Variants of a minibinder against a TraQ family protein

The target is a TraQ conjugal transfer family protein from Aureivirga, possibly a single domain of it.

Target sequence: MRKYMIYLVLSVLFLMSCNSDDENPNFSITASYYQNIIVNTDTEIEVLIIPVENSIDSVYYYSYQLNGAGQVRIKDGDELQPGDEFETERLTSAFIFTPTQLGANYLNFTIHNNNSSREFEIFYDVIAE

Starting binder sequence: QNPQPPKDGLLSDSMVERARKLIEELEKSGKEDSLEDAEVIKRMLELAEKGGDVREVNKEADQ

This is the structural model for those sequences.
Amino acid sequence: MRKYMIYLVLSVLFLMSCNSDDENPNFSITASYYQNIIVNTDTEIEVLIIPVENSIDSVYYYSYQLNGAGQVRIKDGDELQPGDEFETERLTSAFIFTPTQLGANYLNFTIHNNNSSREFEIFYDVIAE
Amino acid sequence: QNPQPPKDGLLSDSMVERARKLIEELEKSGKEDSLEDAEVIKRMLELAEKGGDVREVNKEADQ
Repeated sequence: MRKYMIYLVLSVLFLMSCNSDDENPNFSITASYYQNIIVNTDTEIEVLIIPVENSIDSVYYYSYQLNGAGQVRIKDGDELQPGDEFETERLTSAFIFTPTQLGANYLNFTIHNNNSSREFEIFYDVIAE
Repeated sequence: QNPQPPKDGLLSDSMVERARKLIEELEKSGKEDSLEDAEVIKRMLELAEKGGDVREVNKEADQ
């Protein structure tokens, strides 16, 4: 009887662990930004990381590449160079882009943890004052 | 004036639900940084509900 109960419990646990949602660490990105922006004028980029397992203890690394011209910095923080990694345990981060080239600018962010990596690209249409 | 028009953001109902659960976990933690993150998420969800410029971005870097 107890042997049967043990097998039943193990079977239930095994079924639960076959759920693909247990694969760690996938995450999703939500971002808020504008696309029609003014040259030499700061624009904010707000990024939210949503972990698949709702783990809040992961470490994330941001980097960027820019096809265009301008400065990227952490809001209220240091300037980043293309390819620099910004390490954070926060699920929200804010950046400031200050474009210096008119027309098309493409800003690509890469965000990774130890297991997975996501990227997104912002197309900016930069106009004069 | 140099207006930057807001772009409509599209956030799936599934992502909204995941974000709401994340707020609960962050508030349950009670850590100062987690509470700040929860407030940011709430603002982003409010913006998305009003048709603001919030986008879901899920492309993997090694695609």

All structures and outcomes described here are computed, and none has been tested by experiment.

The first variant makes the binder replacements P5Q, D37N and E60K. Pro5 grazes target Tyr34, and Glu60 pairs with target Arg118. Asp37, in helix 2, forms a salt bridge with target Arg90 and hydrogen bonds to Thr92 and the Leu91 backbone. The modelled interface deteriorates sharply, and the starting design remains the incumbent. The binder cannot be placed reliably, perhaps because both acid–arginine pairs are removed at once.

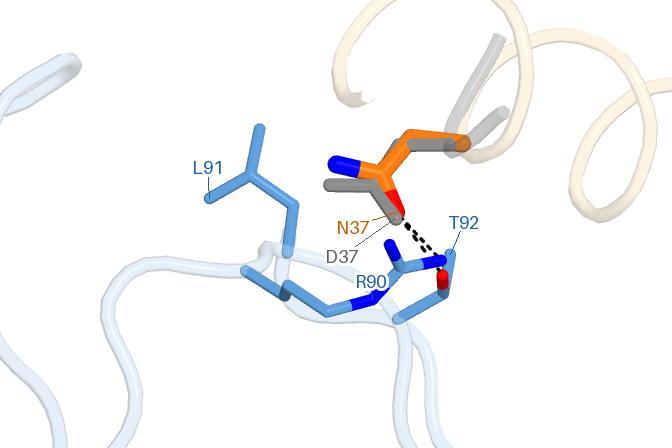
D37N beside target Arg90, Leu91 and Thr92, with the old side chain gray, the new one orange and target residues blue. The close-ups each come from a single predicted structure, whose polar contacts are dashed; some don't hold up in repeat predictions, and the text doesn't count them.

K21T, D37L and A61Y change a residue with no lasting target contact, the same aspartate, and a loop alanine lying along target Ser117 to Glu119. The calculation strongly disfavors this variant and finds no dependable pose. Leucine can supply neither the charge nor the hydrogen bonds of Asp37, which may explain the loss.

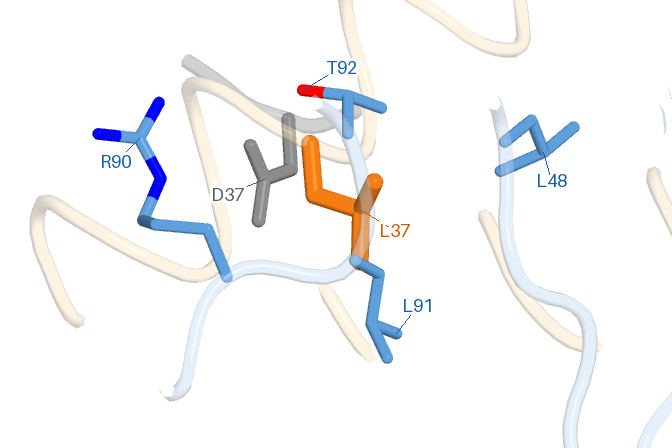
D37L near target Arg90, Leu91 and Thr92, with the variant laid onto the earlier pose.

Next come Q4E, P6K and V57I. Gln4 rests against target Tyr34, Pro6 has no regular partner, and Val57, in the binder's strand, pairs its backbone with target Ile29 while touching Phe120. Predicted binding is essentially unchanged, so the incumbent stays. Glu4 leaves Tyr34, while Ile57 keeps the pairing and also reaches target Thr30 and Ala31. The site seems to have room for a slightly larger branched hydrocarbon.

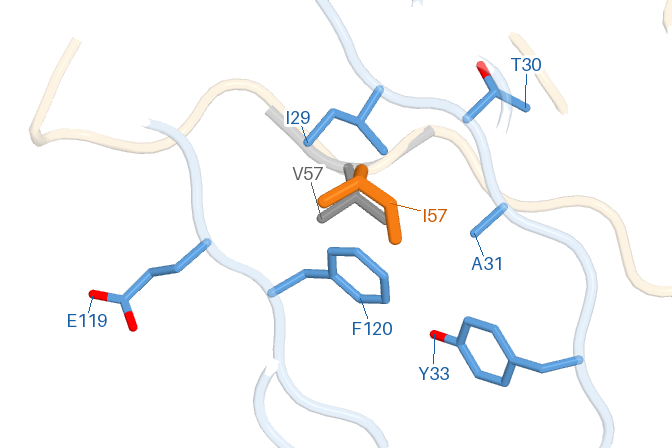
V57I among target Ile29, Thr30, Ala31 and Phe120.

K7L, D53I and A61Y alter a lysine without a steady partner, a loop aspartate whose backbone bonds to target Ser32, and Ala61 again. The modelled interface is about as good as before, and nothing is retained. The pose shifts, with Ile53 meeting target Tyr33 and Tyr34 and Tyr61 losing contact. Since A61Y is tolerated here, it is a less likely cause of the second variant's decline.

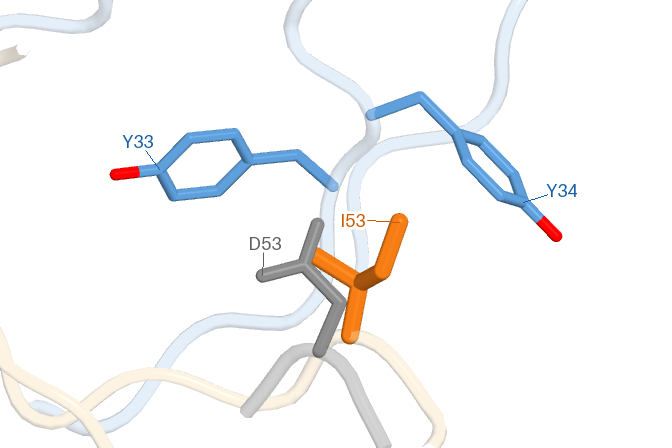
D53I beside target Tyr33 and Tyr34.

In the variant D33E, K59Y, E60K, the original acids pair with target Arg90 and Arg118 respectively, and Lys59 shares a backbone bond with target Glu119. The calculation has no clear preference, leaving the incumbent in place. Glu33 touches Arg90 without a salt bridge, Lys60 disengages, and Tyr59 settles against target Ser28, Ile29 and Arg118. Either those salt bridges are dispensable or the tyrosine compensates.

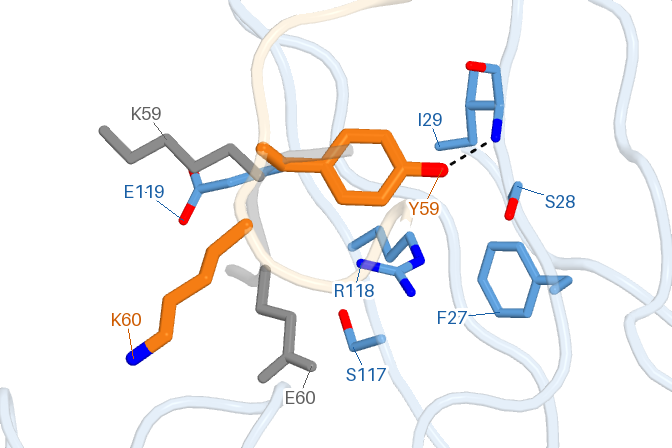
K59Y and E60K near target Ser28, Ile29, Arg118 and Glu119.

P5Y, D37H and D53T revisit the proline near target Tyr34 and the aspartates facing target Arg90 and Ser32. The result is a much poorer predicted binder, with no trustworthy placement. Each variant so far that replaces Asp37 has behaved this way, suggesting that its small carboxylate anchors helix 2, although it has never been changed alone.

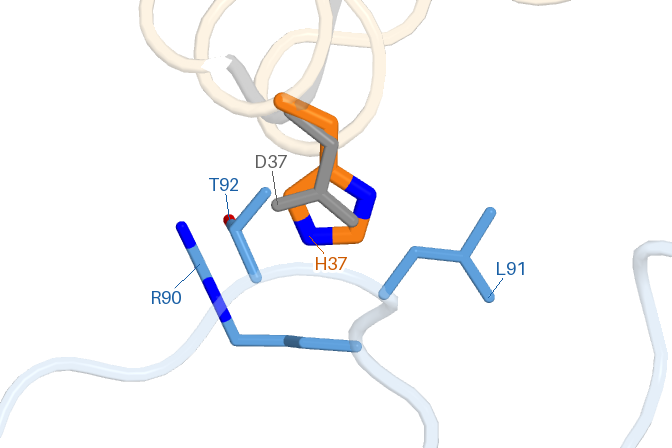
D37H beside target Arg90, Leu91 and Thr92.

Another variant combines E25I, R55I and K59P. Glu25, in helix 1, skims target Ile56. Arg55, in the strand, pairs with the backbone of target Ala31 and hydrogen bonds to Tyr33 and Gln35, while Lys59 bonds to target Glu119. The modelled interface improves, and this becomes the incumbent. Ile25 lies against target Asn54 and Ile56, Ile55 keeps the backbone pairing and contacts target Tyr33 and Phe120, and Pro59 meets target Asn26, Phe27 and Ser28. Added nonpolar contact plausibly outweighs the lost hydrogen bonds, but the credit cannot be divided.

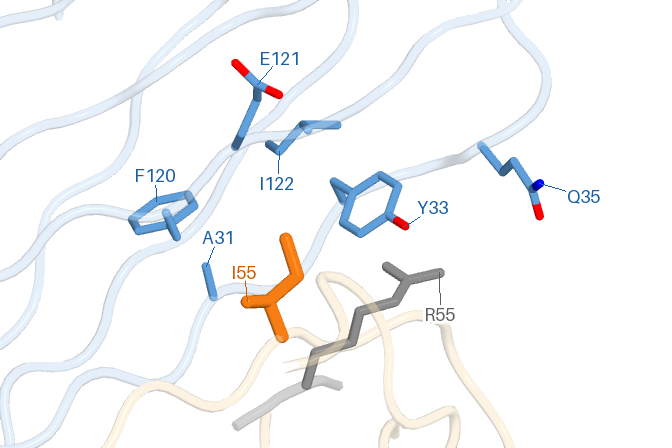
R55I among target Ala31, Tyr33, Gln35 and Phe120.

D13P, M44L and E56Q are tested on this new background. Asp13 makes no lasting contact, Met44 in helix 2 spans target Thr30, Ala31, Glu46 and Leu48, and Glu56 brushes target Ile29. The replacements are predicted to diminish binding greatly. Leu44 touches only target Ser32 and Leu48, and binder Lys31 loses a salt bridge to target Asp57. Leucine may lack methionine's flexible reach, and proline could also disturb the start of helix 1.

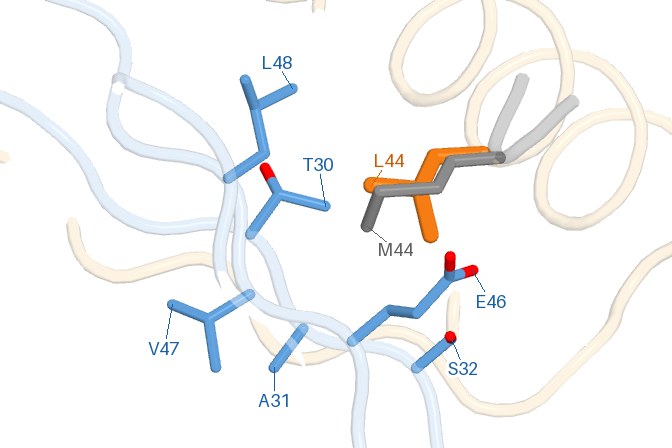
M44L near target Thr30, Ala31, Ser32, Glu46 and Leu48.

R18H, A19L and I55W replace an arginine that hydrogen bonds to target Ser28 and the Ile50 backbone, an alanine just reaching Ile50, and the isoleucine against target Tyr33 and Phe120. This variant is heavily disfavored by the calculation. Leu19 gains contact with target Leu48 and Ile50, but His18 loses the hydrogen bonds and Trp55 loses Phe120. Histidine is probably too short for its site, and tryptophan may be too bulky.

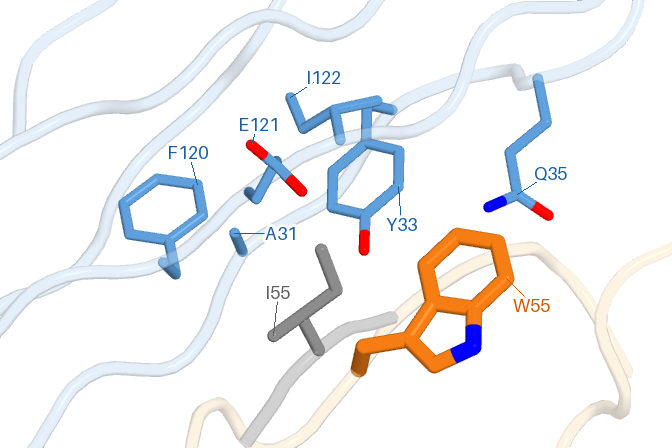
I55W beside target Ala31, Tyr33 and Phe120.

With A19V, I41G and N58D, the residues changed are that same alanine, a helix 2 isoleucine resting on target Leu48, and an asparagine bonded to target Ser28. The combination is predicted to boost binding, and all three replacements enter the incumbent. Val19 contacts target Leu48 and Ile50, Gly41 hardly reaches Leu48, and Asp58 keeps the hydrogen bond. Valine may take over space vacated by Ile41, letting the helices settle differently; binder Met15 now also touches target Thr30.

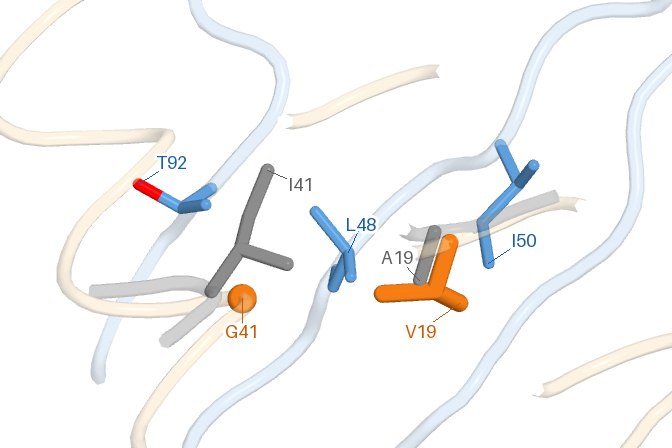
A19V and I41G near target Leu48, Ile50 and Thr92.

V19P, L22F and I55S involve the newly installed valine, a helix 1 leucine lying against target Ile50, Pro51 and Leu91, and the strand isoleucine. Predicted binding falls steeply, and no reliable complex emerges. Proline within the helix could distort it, while serine offers target Tyr33 and Phe120 little nonpolar surface.

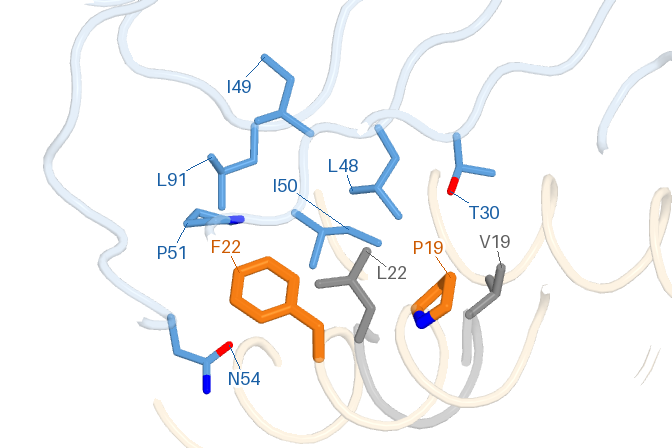
L22F and V19P near target Leu48, Ile50, Pro51 and Leu91.

The variant L22E, D53G, V57A changes the same leucine, an aspartate now lying against target Tyr33, and the valine contacting target Ile29, Arg118 and Phe120. The modelled interface deteriorates severely. Glu22 only skirts the leucine's partners, and binder Met15 and Arg18 lose target Ile50. Gly53 and Ala57 retain just their backbone bonds. A charge on a hydrophobic patch and the loss of side-chain contact along the strand could both contribute.

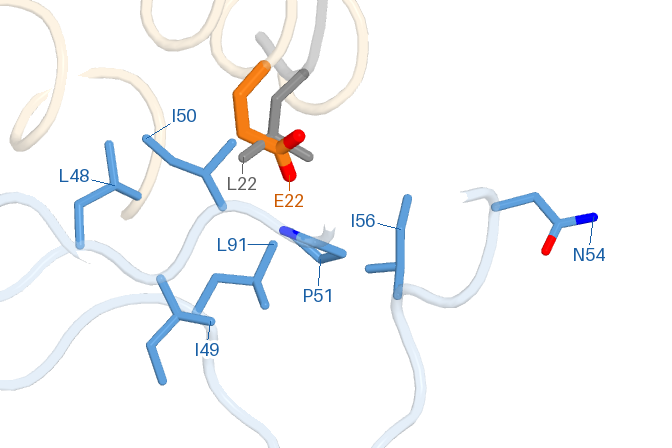
L22E beside target Ile50, Pro51 and Leu91.

D33N, V57T and D58E affect the acid paired with target Arg90, the strand valine, and the aspartate bonded to target Ser28. They yield a far poorer predicted binder. Asn33 forms no salt bridge, and Glu58 trades Ser28 for a backbone bond to target Arg118. Thr57 adds a hydrogen bond to target Ile29 but loses Arg118 and Phe120. Threonine matches valine in shape, so its polarity may be the drawback here.

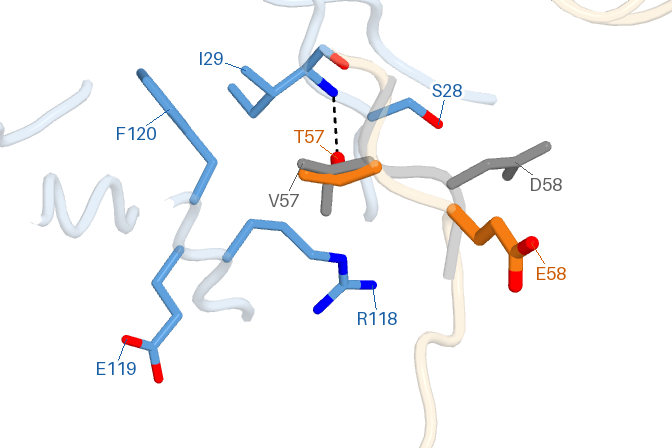
V57T and D58E near target Ser28, Ile29, Arg118 and Phe120.

R18I, R43H and E60L remove the arginine bonded to target Ser28 and Ile50, an arginine paired with target Glu46, and a glutamate now at the fringe of target Val52. The calculation disfavors the variant. Ile18 still touches Ile50 without hydrogen bonding, and His43 scarcely reaches Glu46. Leu60 gains contacts with target Pro25 to Phe27 and Val52, apparently too little to offset the arginines' polar interactions.

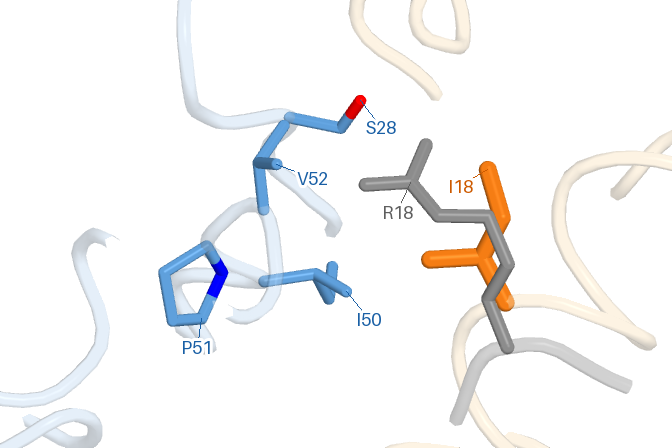
R18I beside target Ser28, Ile50, Pro51 and Val52.

L11I, L22F and V57I exchange one hydrophobic residue for another at positions facing target Thr30, the Ile50 patch and Ile29, respectively. Predicted binding diminishes. Ile11 largely withdraws from Thr30, and Ile57 keeps valine's contacts. Phe22 adds target Asn54, but binder Met15 and Val19 lose Ile50. Because V57I was tolerated earlier, the likelier causes are the ring displacing helix 1 or the altered shape at position 11.

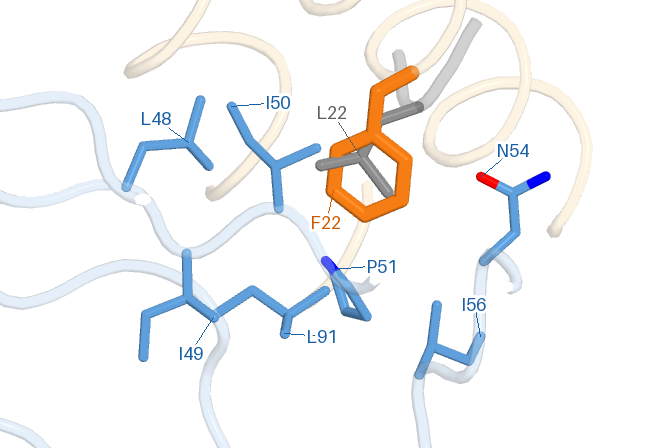
L22F among target Ile50, Pro51, Asn54 and Leu91.

V19K, D37E and P59R replace the valine on target Leu48 and Ile50, the aspartate linking target Arg90 to Thr92, and the proline against target Phe27, Ser28 and Arg118. This is a poorer predicted binder than the incumbent. Lys19 bonds to target Thr30 but leaves Leu48, and Arg59 moves toward target Asn26 and Val52. Glu37 keeps the bond to the Leu91 backbone yet loses the salt bridge and the Thr92 hydrogen bond, implying that length matters as well as charge.

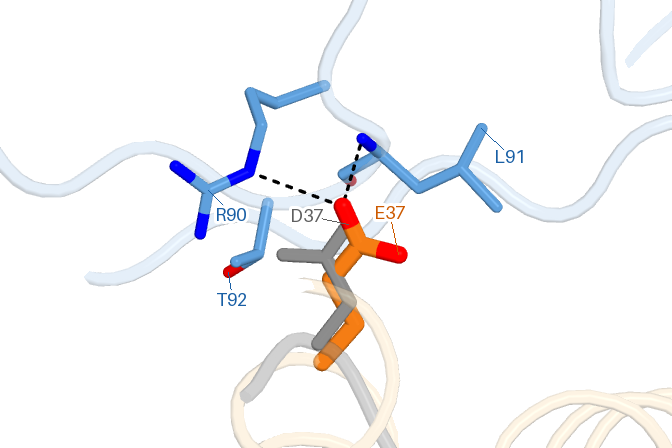
D37E beside target Arg90, Leu91 and Thr92.

L22K, L26R and I55E introduce charges at the leucine on target Ile50 and Pro51, the leucine on target Ile56 and Leu91, and the isoleucine on target Tyr33 and Phe120. The calculation disfavors them by a wide margin and cannot settle on a pose. These largely nonpolar surfaces presumably offer little compensation for stripping water from charged groups.

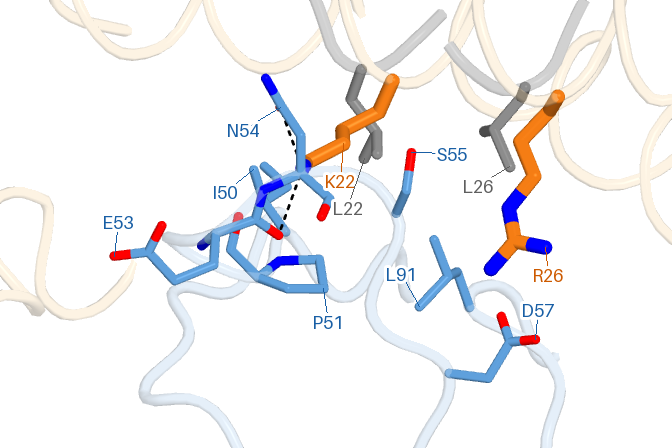
L22K and L26R near target Ile50, Pro51, Asn54 and Leu91.

L22R, E36D and D37S change Leu22 on its hydrophobic patch together with two helix 2 acids paired with target Arg90. The modelled interface deteriorates markedly. In a shifted pose, Arg22 touches target Ile50 and Val52 but leaves Pro51 and Leu91, while neither Asp36 nor Ser37 engages Arg90. Both helices appear to lose their footing.

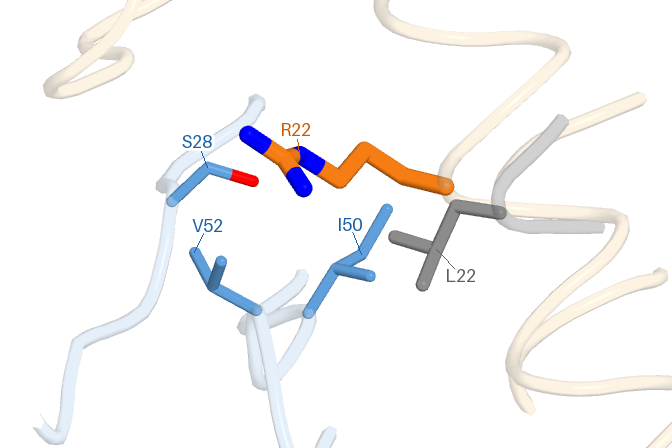
L22R near target Ser28, Ile50 and Val52, with the old binder laid onto the new pose.

K31E, L47V and E56K alter residues that only lightly touch target Asp57, Ser32 and Ile29, respectively. The variant is predicted to bind much more weakly. None of the new residues holds a steady contact, binder Leu11 and Met15 lose target Thr30, and binder Met44 moves from target Ser32 to Leu48. These modest changes do not readily explain so large a decline.

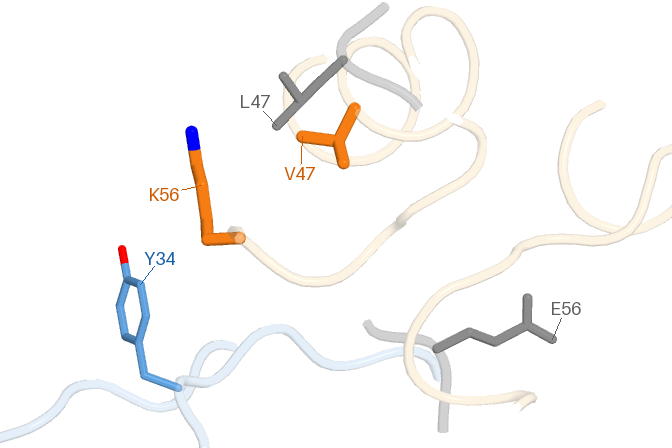
E56K and L47V with target Tyr34, the old binder laid onto the new pose.

The best design overall carries E25I, R55I and K59P together with A19V, I41G and N58D. It is a far better predicted binder than the starting design, and its interface is modelled with confidence.

Final binder sequence: QNPQPPKDGLLSDSMVERVRKLIEILEKSGKEDSLEDAEVGKRMLELAEKGGDVIEVDPEADQ

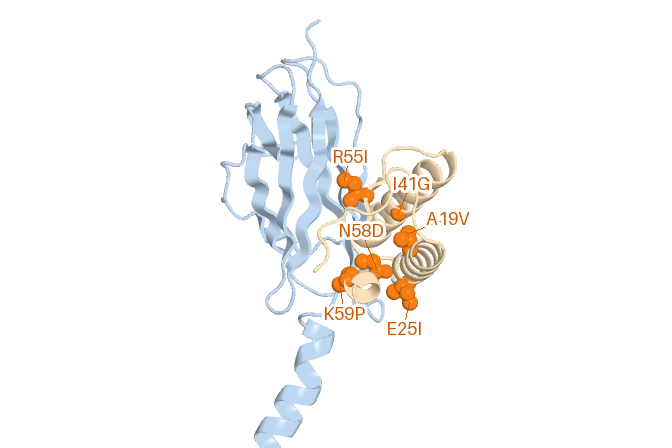
The final complex, with the target pale blue, the binder pale orange and side chains that differ from the start shown as orange spheres.

Because replacements were made in groups, the preferences at single positions remain inferences. Along helix 1, the predictions favor aliphatic side chains over target Leu48, Ile50, Pro51, Ile56 and Leu91, supplied by binder Val19, Leu22, Ile25 and Leu26. Binder Leu11 and Met15 cover target Thr30, and the long Arg18 supplies hydrogen bonds at the edge of the patch. On helix 2 they favor aspartate at position 37, joined by Asp33 and Glu36 around target Arg90, with Arg43 opposite target Glu46 and a flexible methionine at 44. In the strand they favor branched hydrophobic residues at 55 and 57, pairing with the backbone of target Ala31 and Ile29 and covering Phe120, followed by Asp58 and Pro59 near target Ser28.

The predictions argue against replacing Asp37 or Arg18, placing a charge or an aromatic ring at 22, putting proline in helix 1, straying from isoleucine to tryptophan, serine or glutamate at 55, and making 57 smaller or polar.